# Shaping a nanobody against a Xylophilus DUF4142 protein

Our target is a DUF4142 domain-containing protein from Xylophilus: MKTFRLALIPALAIGLAGMAHADGAFNLTDKKLATDIANGGVYEVQAAQVAAKRAQKGSVRSYAEMLVNDHKKANAEFEKLAASKSMDLPRELPHEQRGRVQGLERHDAAGFDQDFLQKVGLDDHAKDIELFEKTAETATDPELKAFAKTTLPTLKHHRAEAEKLMATVKK

Our starting nanobody, numbered sequentially along its chain, is: EVQLVESGGGLVQPGGSLRLSCVGSGRLSDYHYLGWYRQAPGQEPEFLARIFGGGPTKYADSVKGRFTISRDLAKSTVYLQMDYLKPEDTAVYYCNAFRRMMLEDAWGQGTQVTVSS

The two are predicted to dock like this:
């Protein structure tokens, strides 16, 4: 039997692992930023997926589809970063974000597009931009900082497009 | 989505050992969590072990010191070494891969482990 115990027990469990992960984990400040980024990214996909099915205007549906595609791409990139840092995130989104997705799922058809554009397209993206700007400025982990910098233009584009579309859904 | 196939289950005497394997159809390096669960008849699934993409591991108290999770990402395989098996370890064992950022879960079909004198 070829177990870690037979292969020099102290080196496998304690000595080598302890030295390696000191460089591979976020500090407490970066962990908070990364946690907020992780939850926000998943929330944006879920909210946009609802609108991709429920949006009334074709232009809003296409906007929602762009959000799904862009945020899934960013989420896949962030997944690799988060996994490399061994982040232990709960499987579910926080209650507040789950409630917001449920609100979109249960929304009346009337007013859906305006509410989605206001809440997800404008308000949530403003919060995303603020978070990513703070991360780009204050994070110490160079990969986290780079992810925020690289993703910011996409978030700004999303908010700008929502602003244009809002004019088309007002009566 | 990745497909997972477990193998290595079977009948073993108390005190014995088994090594479970879980082969994935795609790259397991893209998954935040790789892990093992078990379920005895009429019971809820029980978490056993997890390995994160960065390498650290986590174990349930019930198996800590007896079970060891490992992986070979080049072979798209996760392992569970089970030592000092007890009758209470009798269950169907499931491999799991989870992408937290995509909320994508993949589960294997399960492999039966029976510990009996």
């Amino acid at each position: 039997m070829k177990t870690f115990r037979l292969a020099l027990i102290p080196a496998l469990a304690i000595g080598l692992a302890g030295m390696a992960h000191a460089d591979g984990a976020f500090n407490l400040t970066d962990k908070k930023l990364a946690t907020d980024i992780a939850n926000g990214g998943v929330y944006e996909v879920q909210a946009a997926q609802v609108a991709a099915k429920r949006a009334q205007k074709g232009s809003v549906r296409s906007y929602a589809e762009m959000l799904v595609n862009d945020h899934k791409k960013a989420n896949a990139e962030f997944e690799k970063l988060a996994a490399s840092k061994s982040m232990d995130l709960p499987r579910e989104l926080p209650h507040e974000q789950r409630g917001r997705v449920q609100g979109l799922e249960r929304h009346d058809a009337a007013g859906f597009d305006q509410d989605f554009l206001q809440k997800v397209g404008l308000d949530d993206h403003a919060k995303d931009i603020e978070l990513f700007e703070k991360t780009a400025e204050t994070a110490t982990d160079p990969e986290l900082k780079a992810f925020a910098k690289t993703t910011l233009p996409t978030l700004k584009h999303h908010r700008a497009e929502a602003e244009k579309l809002m004019a088309t859904v007002k009566k | 989505e990745v497909q997972l196939v477990e193998s290595g289950g079977g009948l073993v005497q108390p005190g014995g050992s088994l090594r479970l394997s879980c082969v994935g159809s795609g790259r397991l390096s893209d998954y935040h969590y790789l892990g093992w669960y078990r379920q005895a008849p009429g019971q809820e699934p029980e978490f056993l072990a997890r390995i994160f993409g960065g390498g650290p591991t986590k174990y349930a108290d019930s198996v800590k010191g007896r079970f060891t999770i490992s992986r070979d990402l080049a072979k798209s395989t996760v392992y569970l070494q089970m030592d000092y098996l007890k009758p209470e370890d009798t269950a169907v064992y499931y491999c799991n891969a989870f992408r937290r950022m995509m909320l994508e879960d993949a589960w294997g079909q399960g492999t039966q482990v029976t510990v009996s004198s």

Every structure and every effect on binding described here comes from computation, with no experiment behind it.

## Round 1

We begin in the nanobody's CDR3, changing arginine 99 to serine, methionine 101 to proline and methionine 102 to leucine. Arg99 grazes target Glu79, and Met102 rests on target Lys72. Met101 lies against the target's helices, its backbone hydrogen-bonding to Asn75 and Glu79.

The modelled interface deteriorates sharply, so the starting design remains our reference, the best so far. No reliable pose emerges. Proline lacks a backbone NH and could disrupt those bonds, though the changes cannot be separated.

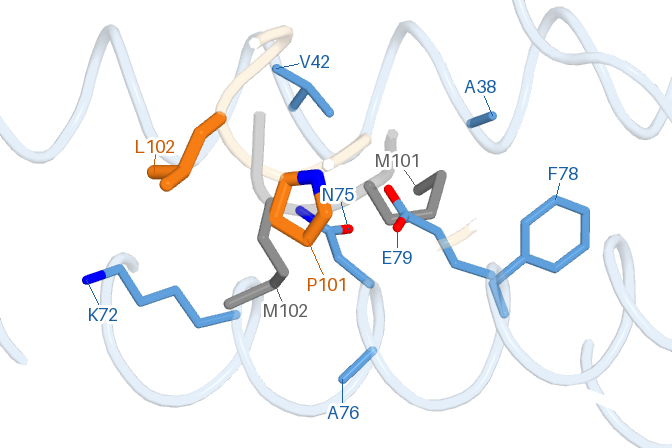
Methionine 101 to proline and methionine 102 to leucine near target Lys72, Asn75 and Glu79, with old side chains gray, new ones orange and target residues blue. Dashes in these pictures mark polar contacts in a single prediction; the text follows the consensus of the predictions, so the two can differ.

## Round 2

Next we change tyrosine 31 to lysine, phenylalanine 98 to leucine and arginine 99 to glutamate. Phe98 packs against target Arg91, while the others only brush the target helix around Glu79.

Again the modelled interface deteriorates greatly, and the nanobody cannot be placed with confidence. Losing the flat ring against Arg91 may contribute.

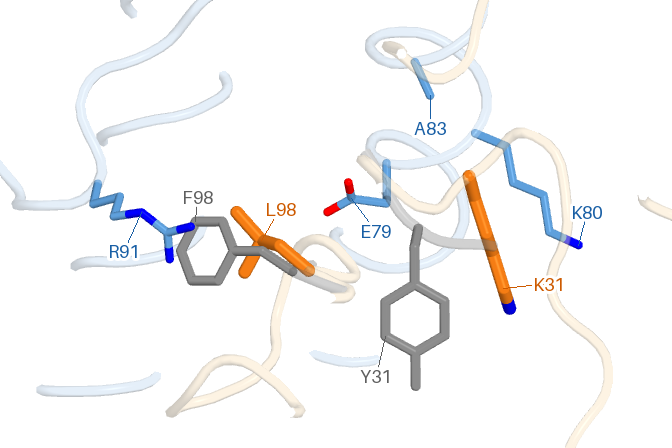
Phenylalanine 98 to leucine and tyrosine 31 to lysine, overlaid on the reference pose with target Glu79, Ala83 and Arg91.

## Round 3

Now take one change alone, asparagine 96 to glutamate. This CDR3 asparagine just reaches target Arg91.

The result is a large deterioration of the modelled interface, with no dependable pose. You might expect an acid to pair with that arginine, and the contacts do not explain the loss.

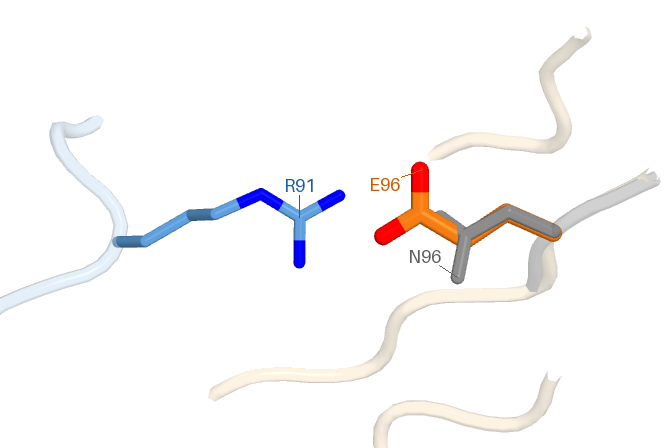
Asparagine 96 to glutamate, overlaid on the reference pose beside target Arg91.

## Round 4

Here we change tyrosine 31 to serine, phenylalanine 52 to leucine and arginine 99 to glycine. Phe52, in CDR2, leans on target Ser86 and Asp88, while the others make only glancing contact.

The modelled interface deteriorates severely, leaving the placement uncertain. Glycine might loosen CDR3, but any of these changes could be responsible.

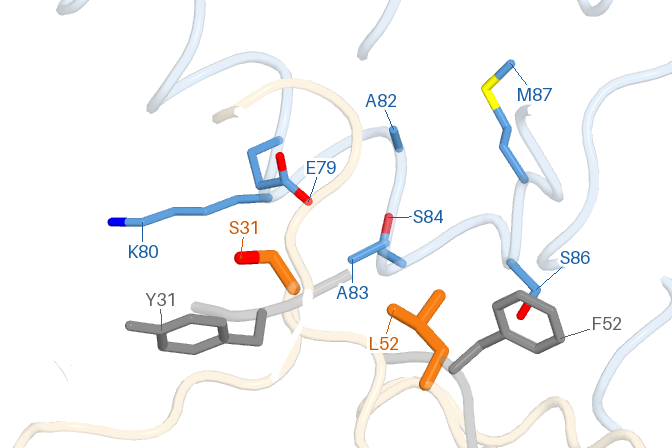
Phenylalanine 52 to leucine and tyrosine 31 to serine, overlaid on the reference pose near target Glu79, Ala83 and Ser86.

## Round 5

What about glycine 55 to phenylalanine? This CDR2 glycine has no lasting contact with the target.

We see the modelled interface deteriorate steeply, without a trustworthy pose. Contacts offer no explanation, though the loop may need a backbone shape that glycine adopts easily.

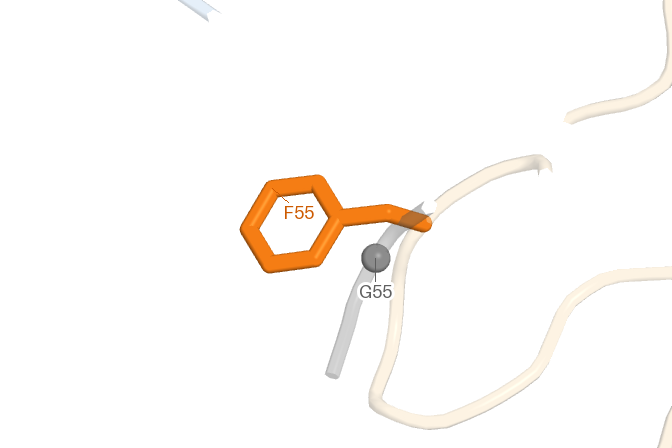
Glycine 55 to phenylalanine, overlaid on the reference pose, with no target residue near enough to draw.

## Round 6

We change glycine 54 to serine, proline 56 to leucine and arginine 99 to serine. Gly54 shares a backbone hydrogen bond with target Ala83, Pro56 sits against target Ser86, and Arg99 skims target Glu79.

The modelled interface deteriorates. There is no firm pose to inspect, but removing proline may cost CDR2 some useful rigidity.

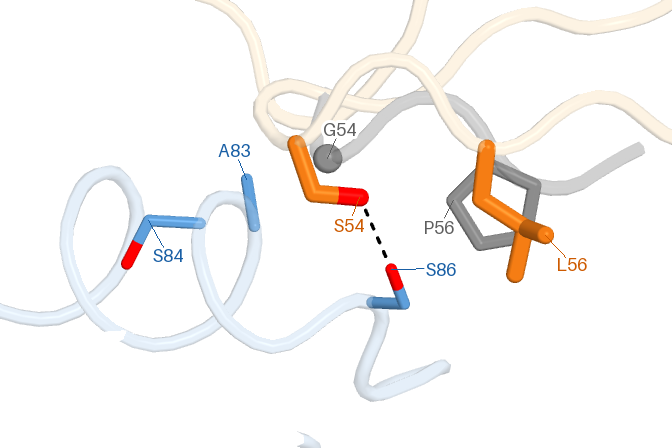
Glycine 54 to serine and proline 56 to leucine beside target Ala83, Ser84 and Ser86.

## Round 7

Back in CDR3, we change asparagine 96 to tyrosine and methionine 102 to tryptophan. Asn96 lightly touches target Arg91, and Met102 lies on target Lys72.

With this pair the modelled interface deteriorates, and the pose is unresolved. Both replacements are bulky, so crowding is one possibility.

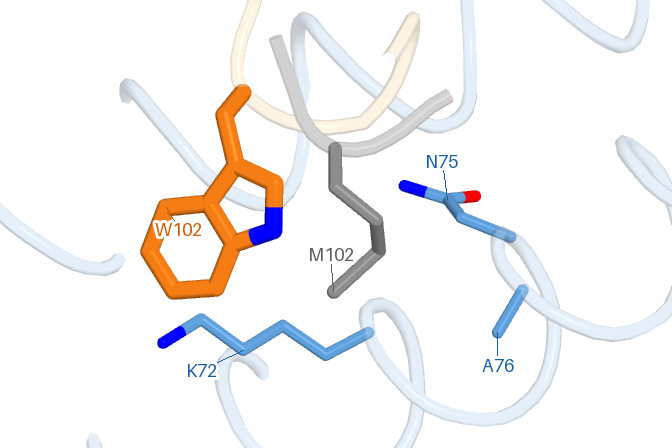
Methionine 102 to tryptophan near target Lys72, Asn75 and Ala76.

## Round 8

Now we change histidine 32 to serine in CDR1, glycine 53 to arginine in CDR2 and arginine 100 to tyrosine in CDR3. His32 contacts target Glu79, Ala82, Ala83 and Met87, and Gly53 grazes Ala83. Arg100 rests on target Leu89 and hydrogen-bonds to Asn39, Glu79 and Pro90.

The modelled interface improves, and this becomes our reference. In a shifted pose, Tyr100 keeps the bond to Asn39 and spreads over target Ala38, Val42 and the loop from Leu89 to Glu92. Arg53 takes over contacts with Ala83 and Met87 that Ser32 gives up. The tyrosine ring plausibly suits the largely nonpolar patch between helix and loop, though the credit belongs to the set.

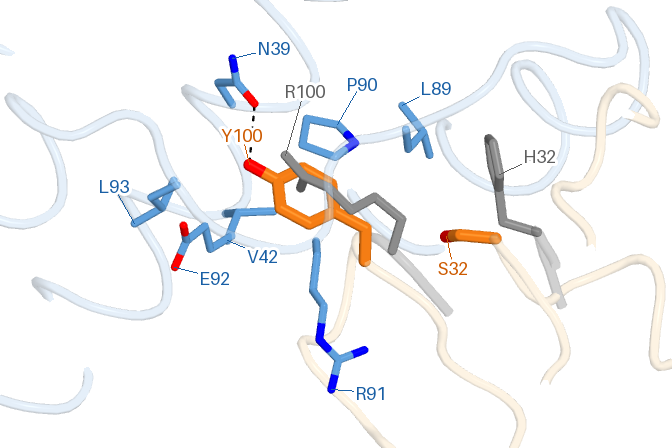
Arginine 100 to tyrosine and histidine 32 to serine, with target Asn39, Val42, Leu89 and Pro90.

## Round 9

From there we change phenylalanine 98 to tryptophan and tyrosine 100 to asparagine. Phe98 lies against target Arg91, and Tyr100 covers the patch we just met.

This time the modelled interface deteriorates. The pose moves, and Trp98 reaches target Leu89 as well as Arg91, but Asn100 makes only a backbone bond to target Glu79. Lost tyrosine packing is the likely cost.

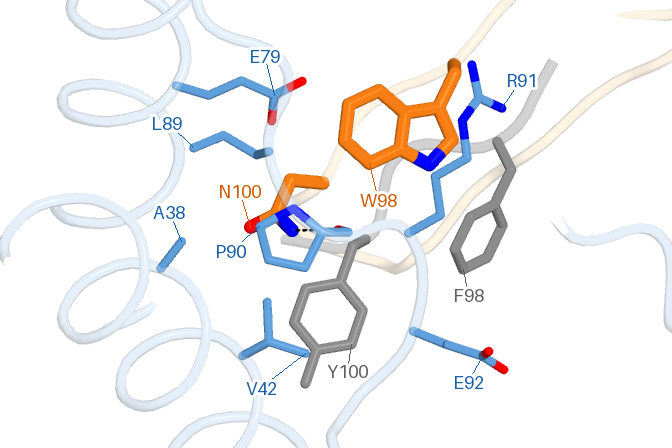
Tyrosine 100 to asparagine and phenylalanine 98 to tryptophan among target Val42, Glu79, Leu89 and Arg91.

## Round 10

Consider serine 32 to glycine, where the serine only skims target Leu89.

The modelled interface is essentially unchanged, so we keep serine. Gly32 makes no steady contact, and the nanobody's Tyr33 trades a hydrogen bond with target Arg91 for packing on Leu89 as the pose adjusts. The serine side chain apparently contributes little in this reference.

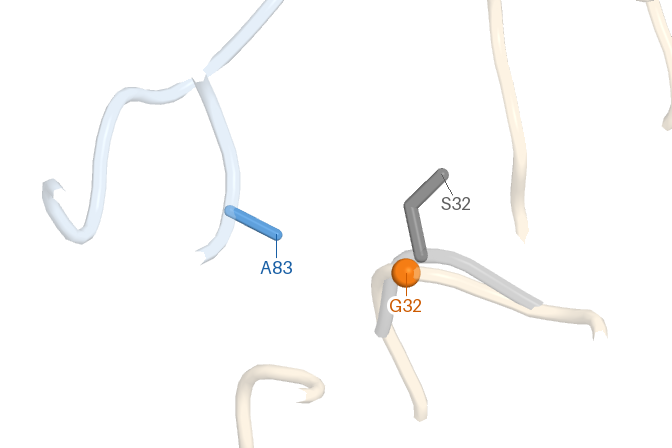
Serine 32 to glycine near target Ala83, with the old binder overlaid on the new pose.

## Round 11

We change aspartate 30 to histidine and tyrosine 100 to valine. Asp30, in CDR1, brushes target Glu79, while Tyr100 spans the target's helix and loop.

The modelled interface deteriorates. In the altered pose His30 still only brushes Glu79, and Val100 reaches just target Leu89. Taken with round 9, this suggests that position 100 needs reach as well as nonpolar surface.

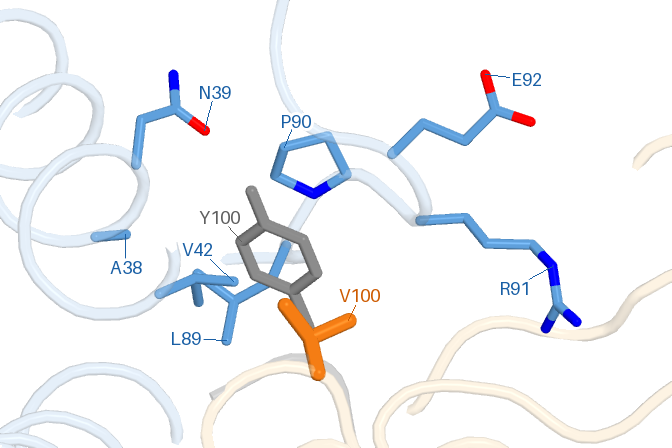
Tyrosine 100 to valine, with target Ala38, Val42, Leu89 and Pro90.

## Round 12

Next comes glycine 54 to serine, by itself. In this reference, the glycine backbone hydrogen-bonds to target Asp88.

Here the modelled interface improves, and we carry the serine forward. Ser54 keeps the backbone bond and adds its hydroxyl to Asp88, a likely source of the gain. The nanobody's Ser32 and Arg53 also engage target Glu79, while Arg99 loses its salt bridge there. Round 6 included this change, but with other companions and an earlier reference.

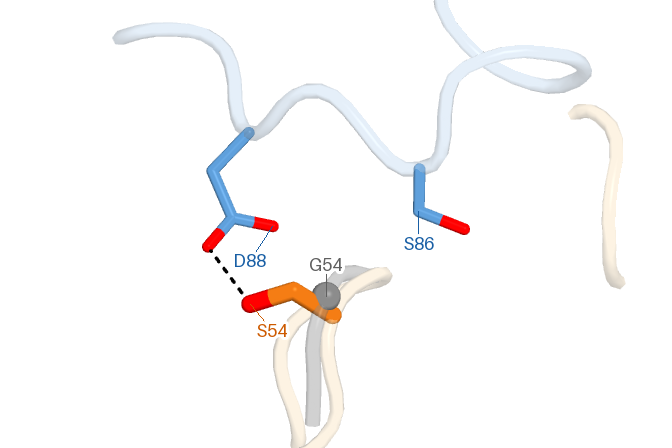
Glycine 54 to serine beside target Ser86 and Asp88.

## Round 13

In CDR1 we change serine 29 to aspartate and serine 32 to leucine. Ser29 grazes target Ala83, and Ser32 now hydrogen-bonds to target Glu79.

A large deterioration of the modelled interface follows, with no credible pose. Leucine cannot replace a hydroxyl bond, and aspartate may be repelled by Glu79, so either could matter.

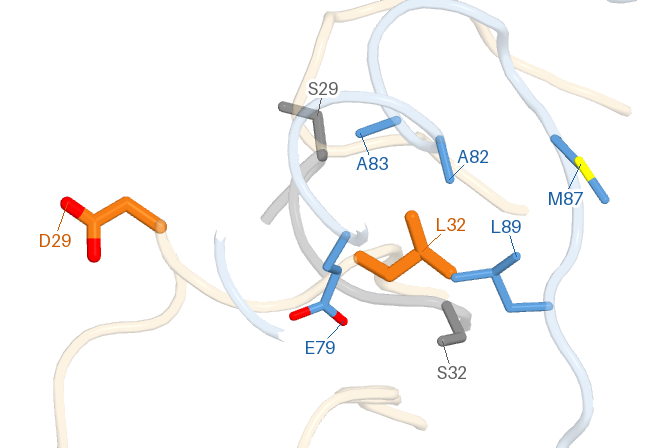
Serine 32 to leucine and serine 29 to aspartate near target Glu79, Ala83 and Leu89.

## Round 14

Now we change methionine 101 to leucine. Met101 nestles among target Ala38, Val42, Asn75, Phe78, Glu79 and Leu89, with backbone bonds to Asn75 and Glu79.

The modelled interface deteriorates. The nanobody repositions, Leu101 retains only packing on Asn75, and Arg53 leaves target Ala83 and Ser86. Branched leucine probably cannot follow flexible methionine into that site.

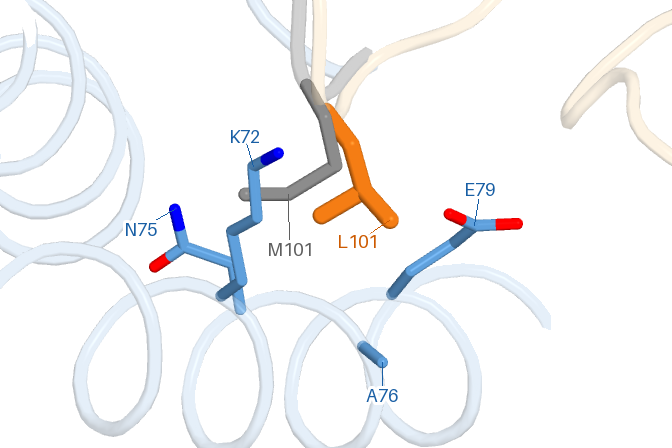
Methionine 101 to leucine near target Lys72, Asn75 and Glu79, with the old binder overlaid on the new pose.

## Round 15

We combine phenylalanine 52 to serine with methionine 101 to leucine. In the reference, Phe52 scarcely reaches target Asp88, and Met101 holds the site just described.

Together they improve the modelled interface, giving a new reference. The pose shifts, putting Leu101 on target Lys72 and Asn75, with Ser52 just touching target Ala83. The nanobody's Tyr33 engages target Leu89, and its framework Tyr37 hydrogen-bonds to target Arg91.

Only Ser52 separates this design from round 14, so it makes the difference alongside leucine. Since it touches so little, removing the ring probably lets the nanobody settle differently.

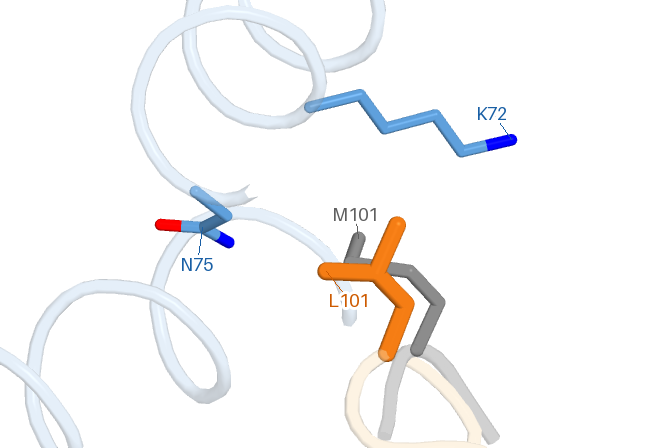
Methionine 101 to leucine beside target Lys72 and Asn75, with the old binder overlaid on the new pose.

## Round 16

We change serine 54 to lysine and phenylalanine 98 to lysine. Ser54 now rests on target Lys80, and Phe98 on target Arg91.

The modelled interface deteriorates heavily. In a different pose, Lys54 reaches target Ser86 and Asp88 but also approaches the target's Lys31. The nanobody's Lys98 has no stable contact, and its Arg50 sits close to Arg91. Charge repulsion and lost ring packing are both plausible causes.

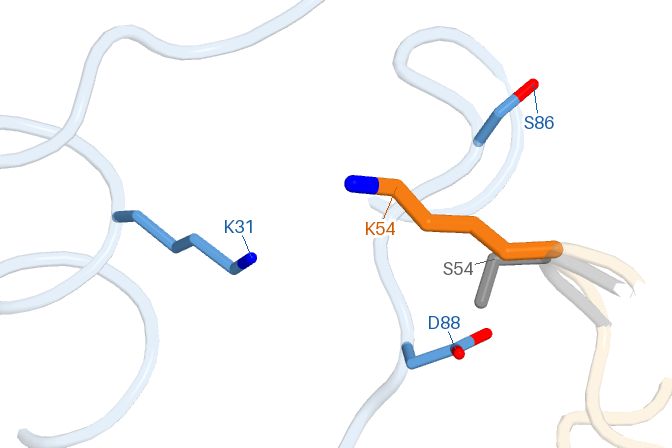
Serine 54 to lysine near target Lys31, Ser86 and Asp88, with the old binder overlaid on the new pose.

## Round 17

Here we change serine 32 to asparagine, tyrosine 33 to arginine and proline 56 to glutamate. The old residues contact target Glu79, Leu89 and Ala83, respectively.

The modelled interface deteriorates, and the reference stands. As the pose moves, Asn32 takes over Leu89 and Arg33 makes only faint contact. Glu56 lands near target Asp88, which loses its salt bridges to the nanobody's Arg50 and Lys58. Placing acid beside acid may be part of the cost.

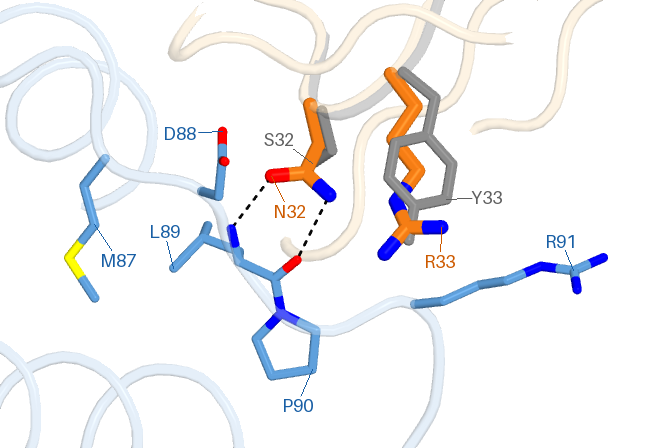
Serine 32 to asparagine and tyrosine 33 to arginine near target Asp88, Leu89 and Arg91, with the old binder overlaid on the new pose.

## What this target wants

The best design comes from round 15, with a modelled interface greatly improved over the start. It carries Ser32, Ser52, Arg53, Ser54, Tyr100 and Leu101: EVQLVESGGGLVQPGGSLRLSCVGSGRLSDYSYLGWYRQAPGQEPEFLARISRSGPTKYADSVKGRFTISRDLAKSTVYLQMDYLKPEDTAVYYCNAFRYLMLEDAWGQGTQVTVSS

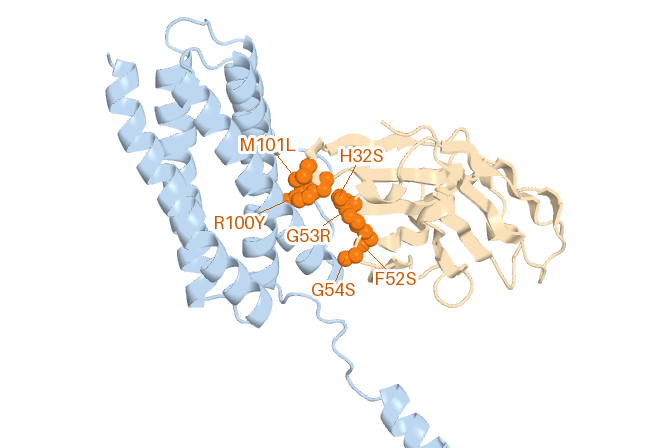
The final complex, with the target pale blue, the nanobody pale orange and side chains that differ from the start as orange spheres.

The predictions favor a large aromatic side chain at nanobody position 100, covering target Ala38, Val42, Leu89 and Pro90. The nanobody's Leu103 and Tyr33 extend that packing. Its Leu101 sits on target Lys72 and Asn75, but is favored only when paired with the small Ser52.

They also favor complementary partners for the target's charges. Target Glu79 takes the nanobody's Ser32 hydroxyl and Arg53, while target Asp88 takes its Arg50 and Lys58. Target Arg91 meets the nanobody's Asp105, Tyr37 hydroxyl and Phe98 ring.

What should you avoid? Single changes argue against glutamate at 96 and phenylalanine at 55. Combined changes argue, less directly, against shrinking position 100, losing the ring at 98, putting proline at 101 and bringing like charges together. And because the predicted pose moves, judge each change in the company of the others.